Researcher: Which surface of the target does this nanobody cover?

Modeller: The target is a bacterial ABM domain-containing protein, and the binder covers a helical stretch along with the neighbouring loop and strand. All structures and binding effects here are computed, not measured in a laboratory.

Researcher: The target sequence is: MVVKVMIKRKIKEGKAREVFALLNKFRSDAMNQRGYISGETLINHDDPMEILVVSMWQGMENWLKWKENPERLANETLLEKWLEGPTTYVSYVYSTYYAQFAKKK

The starting binder is: QVQLVESGGGLVQAGGSLRLSCAASGSISSANVMGWYRQAPGKQRELVATITTSGITNYADSVKGRFTISRDNAKNTVYLQMNSLKPEDTAVYYCRHKDYGGSISTAYWGQGTQVTVSS

Modelled complex:
Amino acid sequence: MVVKVMIKRKIKEGKAREVFALLNKFRSDAMNQRGYISGETLINHDDPMEILVVSMWQGMENWLKWKENPERLANETLLEKWLEGPTTYVSYVYSTYYAQFAKKK
Amino acid sequence: QVQLVESGGGLVQAGGSLRLSCAASGSISSANVMGWYRQAPGKQRELVATITTSGITNYADSVKGRFTISRDNAKNTVYLQMNSLKPEDTAVYYCRHKDYGGSISTAYWGQGTQVTVSS
């Protein structure tokens, strides 16, 4: 089951270059992980300091394995000095799976 | 919810050593980063050292070679060995546990422990 993952971060003013450099590293490393499908980086139209990464993974297990990878977490810690507040992670499945997905819950 | 209990602070002469400990309890996810931050009067809180569950460490440049972070995963406890202390190391030291297991990367903070280094 494909999962679409939304990762929201808020950048400190003047730190966009530093943040995007490290986000590019995250994507490059993610591309080598089992189950990675695609990724894109979006900017909130109404708040240019809010960045949304949208990635697609084959299965929630593959996403969680990468999300919780210690090398990735070490880099998340380095990223924090350029962020305002916590990072949020939300996962979605396509609505065509609703009947199957809701029964498992 | 994660609770943190720090210990090991105190007054020490320059060149001396201290060992800080911080025990985490509560709902501990396997995906966490623990570490130490410090805040001197009139300054912003700054990272001192962090460590992942697999032992990957990061240090502030100002403490490299003098401070060593370690952790005991079975006890959910992080330690900071501070050697060759300088007056500039005087600060309140805060333990932090950052949980990456949920939908928000949540930081939990200890109450802080005072470290004072006299010249």

Numbering runs sequentially along each chain, without an antibody scheme. Does I56Y with S105L disrupt the binder's association with the target?

Modeller: Yes, predicted association is badly disrupted, so the start remains the working design. The binder's I56, in CDR2, rests against target P70, E71 and A74, while S105, in CDR3, hydrogen bonds to the backbone of target T87. Leucine lacks serine's hydroxyl and tyrosine adds bulk, but the variant cannot be placed reliably, so either could be responsible.

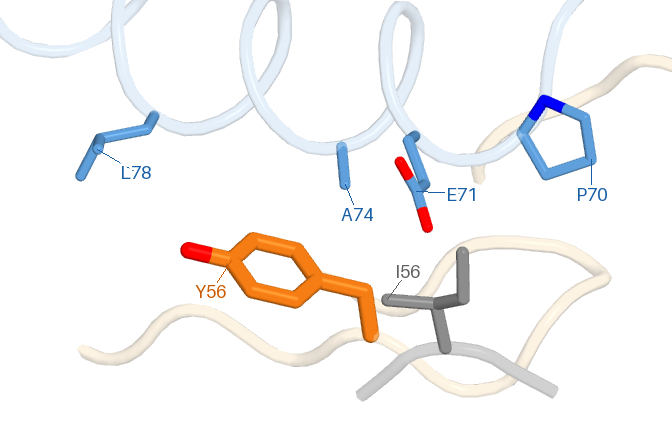
I56Y near target P70, E71, A74 and L78, with the old side chain gray, the new one orange and target residues blue. Each close-up shows one of several predicted models, with close polar atoms joined by dashes; some don't hold up in repeat predictions, and the text doesn't count them.

Researcher: Would N58M with K98R disrupt binding?

Modeller: No, they enhance predicted binding, and both enter the working design. In CDR2, N58 touches target L78, and methionine reaches T77 as well, plausibly a better nonpolar match for that patch. In CDR3, arginine preserves lysine's salt bridge to target E80. The gain belongs to the pair.

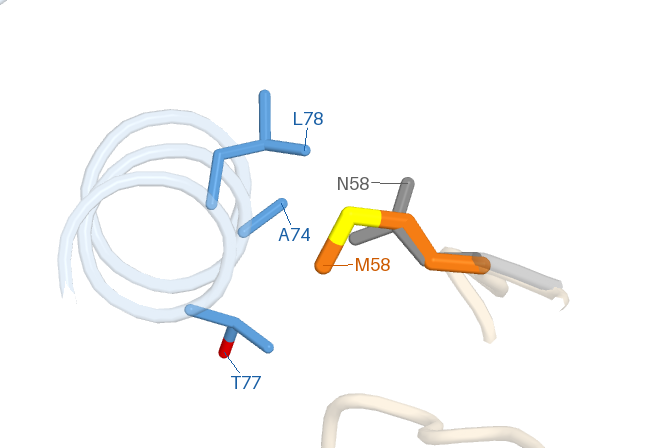
N58M beside target A74, T77 and L78.

Researcher: In the model, do M58V and S103E tighten or loosen the complex?

Modeller: They tighten the modelled complex, and both are kept. Valine holds target T77 and L78 and adds A74, suggesting that a compact, branched side chain fits the helix well. In CDR3, E103 retains serine's backbone hydrogen bonding with target Y89. The binder's framework L47 also gains contact with target T77, and its Y100 with target Y89. Neither swap can take sole credit.

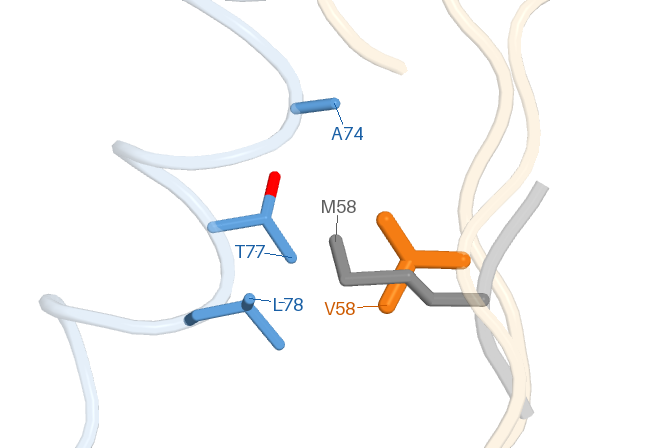
M58V beside target A74, T77 and L78.

Researcher: My colleague thinks the variant with E103S and S105P binds more poorly than the working design. Is that true?

Modeller: Yes, predicted binding is far poorer, and the pair is dropped. Proline leans on target Y89 but loses the hydrogen bonds to T87, while residue 103 only grazes Y89. Binder L47 also leaves target T77, and R98 loses its close fit against E80. Serine at 103 bonds to Y89 in the starting design, so I suspect proline, which has no backbone NH to donate.

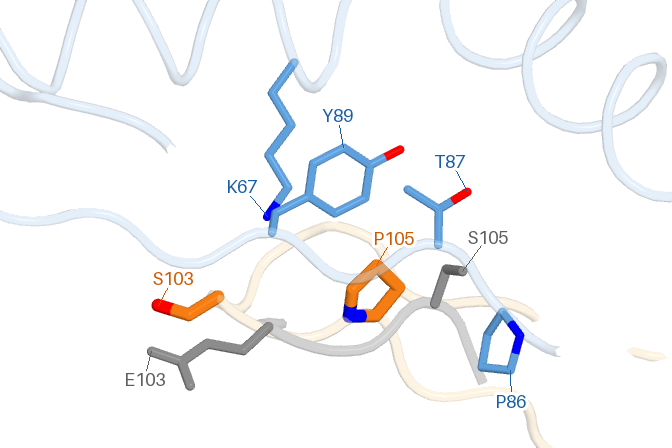
S105P and E103S near target K67, P86, T87 and Y89.

Researcher: Does the variant with R98N and S105A lose or gain affinity?

Modeller: It loses a great deal of predicted affinity and is set aside. Neutral asparagine cannot replace arginine's salt bridge to target E80, and alanine removes the serine hydroxyl beside target T87. Either loss could matter, but there is no dependable bound structure to inspect.

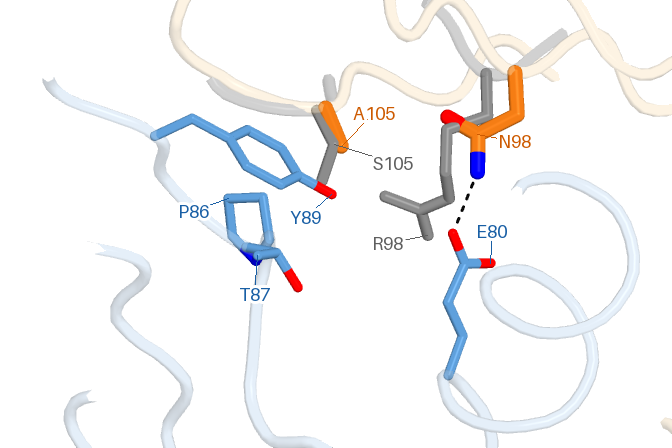
S105A and R98N near target E80, P86, T87 and Y89.

Researcher: Will Y100W with S105Q let the binder engage the target more strongly?

Modeller: No, engagement is expected to be much weaker, so neither stays. The binder's Y100, in CDR3, lies against target L73, E76 and Y89, and its backbone bonds to K67. Tryptophan may fit that space poorly, and glutamine may be too long beside target T87. With the variant's placement uncertain, these remain guesses.

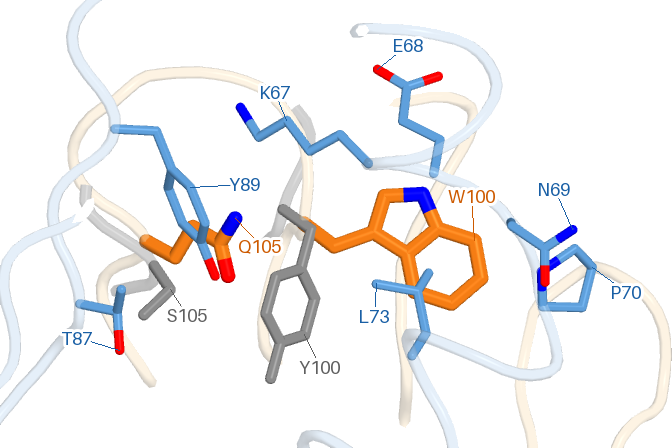
Y100W and S105Q laid onto the earlier design's pose, near target K67, E68, P70, L73, T87 and Y89.

Researcher: Do S54L and Y100F disrupt association?

Modeller: Yes, severely in the prediction, and the working design stands. Leucine at 54, in CDR2, touches target P70 as serine does. Phenylalanine keeps the contacts with target K67, L73 and E76 but loses Y89. It also lacks the hydroxyl, a likely source of tyrosine's hydrogen bond to target E80 in the starting design. Binder T52 and R98 gain contacts, though, so the size of the drop is not fully explained.

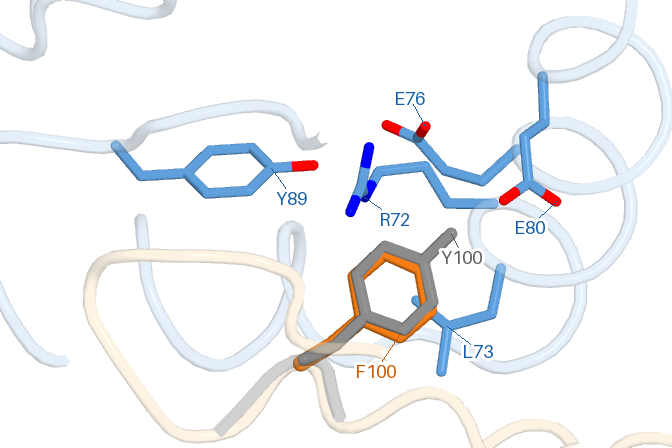
Y100F among target R72, L73, E76, E80 and Y89.

Researcher: Would A31N with Y100M disrupt binding?

Modeller: Yes, computed binding falls sharply, and both are discarded. The binder's small A31, in CDR1, sits against target E68, where asparagine adds size and polarity. Methionine replaces the ring lying on target L73 and E76 with a flexible chain. No convincing arrangement emerges to separate their effects.

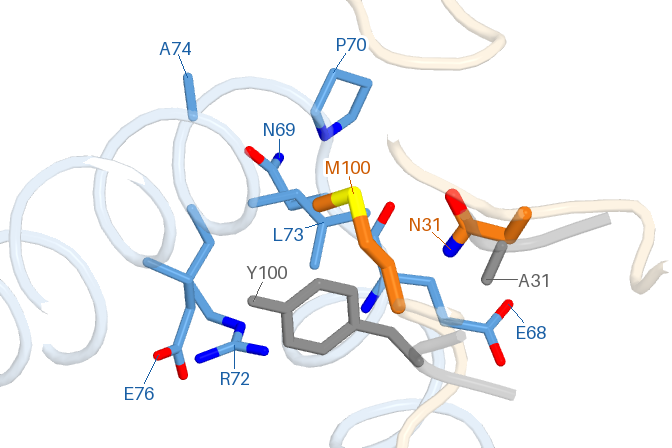
Y100M and A31N laid onto the earlier design's pose, near target E68, P70, R72, L73 and E76.

Researcher: Do S54D and I56R tighten or loosen the modelled complex?

Modeller: They loosen the modelled complex and are not kept. Residue 54 still touches target P70, residue 56 still touches P70 and E71, and binder T52 gains contact with P70 and A74. The contacts therefore don't explain the loss. Arginine forms no salt bridge with E71, so perhaps the new charges sit unrewarded against the nonpolar proline.

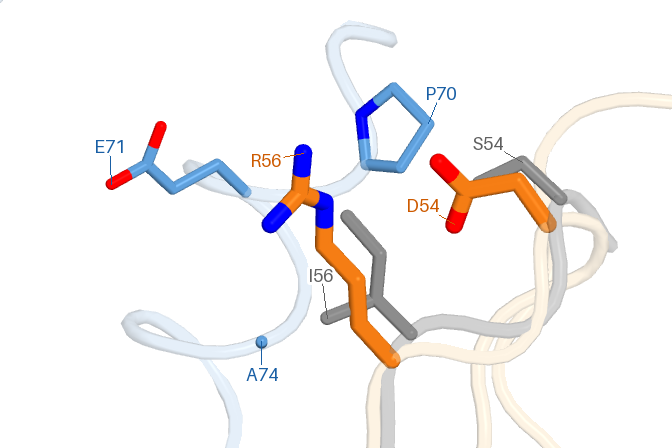
I56R and S54D beside target P70, E71 and A74.

Researcher: Is my colleague right that E103Y with S105Q binds more poorly?

Modeller: Yes, far more poorly by prediction, so neither carries forward. The original residues pair their backbones with target Y89 and T87, much as neighbouring strands do. Bulkier side chains might disturb that pairing, although the model settles on no trustworthy placement.

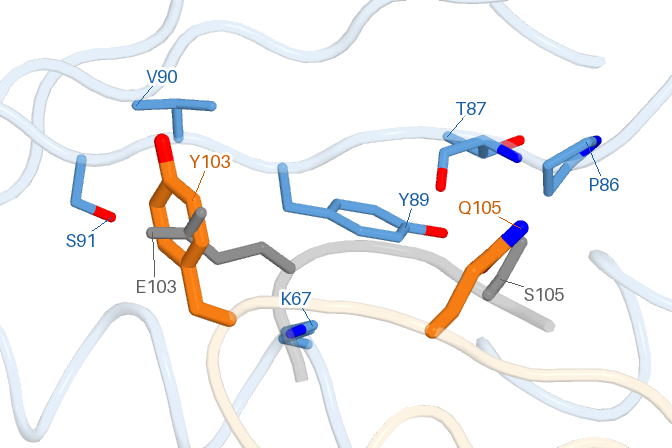
E103Y and S105Q laid onto the earlier design's pose, near target K67, P86, T87 and Y89.

Researcher: Do V58L and S105H lose or gain affinity?

Modeller: Predicted affinity falls steeply, and the working design is unchanged. Leucine enlarges the side chain that meets target A74, T77 and L78, and histidine puts a ring beside T87. The resulting complex is too uncertain to read, but position 58 accommodates the longer methionine, which makes S105H my stronger suspect.

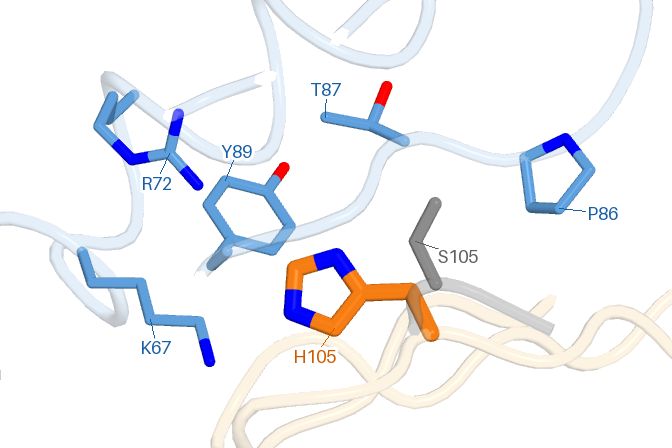
S105H laid onto the earlier design's pose, near target K67, R72, P86, T87 and Y89.

Researcher: Will I56V with Y100T let the binder engage more strongly?

Modeller: No, much less strongly in the model, and both are dropped. Valine shortens the side chain over target P70 and E71, while threonine probably cannot span L73, E76 and Y89 as tyrosine does. Lost coverage is a plausible cause, with no reliable structure to confirm it.

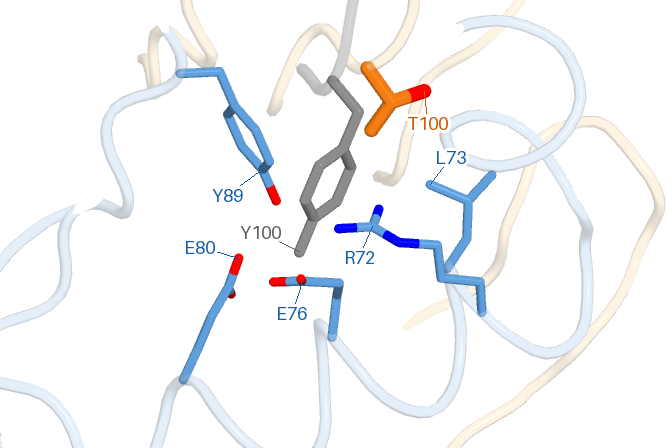
Y100T among target R72, L73, E76, E80 and Y89.

Researcher: Do G101W and E103S disrupt association?

Modeller: Yes, predicted association is greatly weakened, so neither is adopted. The binder's G101, in CDR3, only brushes target K67 and E68, and the variant finds no clear way to sit. Since earlier designs tolerate serine at 103 opposite target Y89, I infer that tryptophan may crowd or reshape the loop.

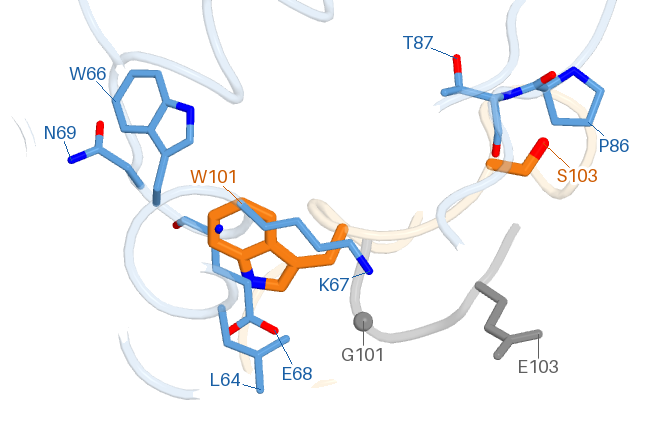
G101W and E103S laid onto the earlier design's pose, near target W66, K67, E68, P86 and T87.

Researcher: Would A31V with T50V disrupt binding?

Modeller: Yes, predicted binding weakens, and the pair is left out. Residue 31 still meets target E68, and residue 50, in CDR2, still meets T77. However, binder I56 loses target E71 and binder Y100 loses target Y89. Added bulk at 31 or the missing hydroxyl at 50 may shift how the binder sits.

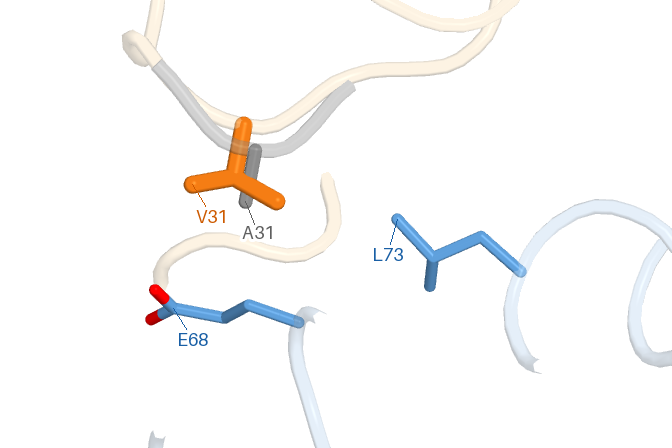
A31V near target E68 and L73.

Researcher: In the model, do T50L and I56Y tighten or loosen the complex?

Modeller: They loosen the modelled complex, and neither stays. Leucine extends from target T77 to A74 and L78, and tyrosine adds A74 to P70 and E71. Other contacts appear too, but binder L47 loses target T77 and V58 loses A74, so the larger residues may displace useful neighbours. Tyrosine at 56 allows a defined complex here, which points toward S105L in the first step.

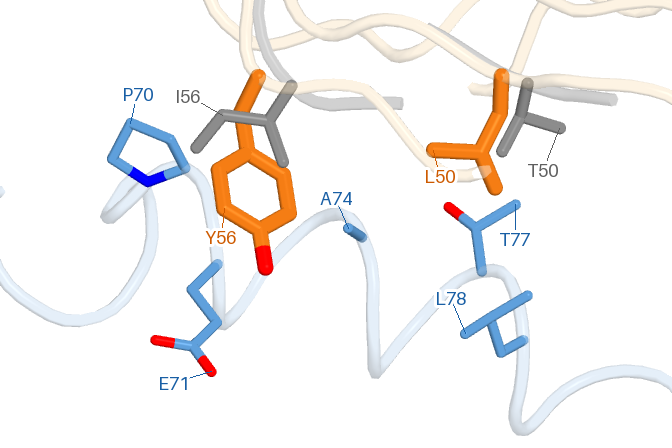
I56Y and T50L along target P70, E71, A74, T77 and L78.

Researcher: My colleague thinks S54T with G101S binds more poorly. Is that so?

Modeller: No, it is predicted to bind more strongly and becomes the working design. Threonine keeps the contact with target P70, and S101, like glycine, only skims K67 and E68. Binder T52 gains P70 and A74, but it also does so in the weaker S54D and I56R variant, so that cannot be the whole explanation. An extra methyl by the proline or a less flexible CDR3 might help.

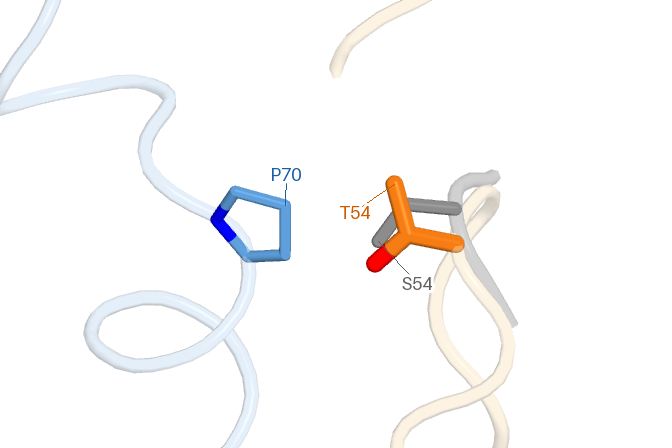
S54T beside target P70.

Researcher: Which design comes out best overall?

Modeller: That one, with far better predicted binding than the start and a confidently modelled interface. It carries S54T, N58V, K98R, G101S and S103E.

Its sequence is: QVQLVESGGGLVQAGGSLRLSCAASGSISSANVMGWYRQAPGKQRELVATITTTGITVYADSVKGRFTISRDNAKNTVYLQMNSLKPEDTAVYYCRHRDYSGEISTAYWGQGTQVTVSS

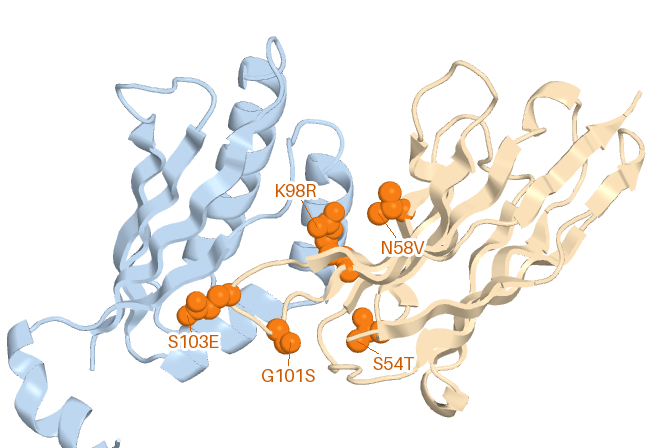
The whole final complex, with the target pale blue, the binder pale orange and side chains that differ from the start as orange spheres.

Researcher: What does this target want from a binder?

Modeller: Along the target helix, from P70 to L78, the predictions favor compact, uncharged binder side chains: threonine at 50, 52 and 54, isoleucine at 56 and valine at 58, supported by V33 and L47. Alanine at 31 suits target E68. Target E80 is met by positive charge from binder R96 and R98, and by hydrogen bonds from Y37 and Y100.

In CDR3, they favor tyrosine at 100 across target L73, E76 and Y89, and a small residue at 101. Binder residues 103 and 105 should keep their backbone pairing with target Y89 and T87, with I104 against P86.

Above all, the predictions argue against replacing Y100 or S105, since every variant that does so fares far worse, though always alongside another swap. They also discourage adding charge beside target P70 or enlarging side chains merely to touch more of the helix.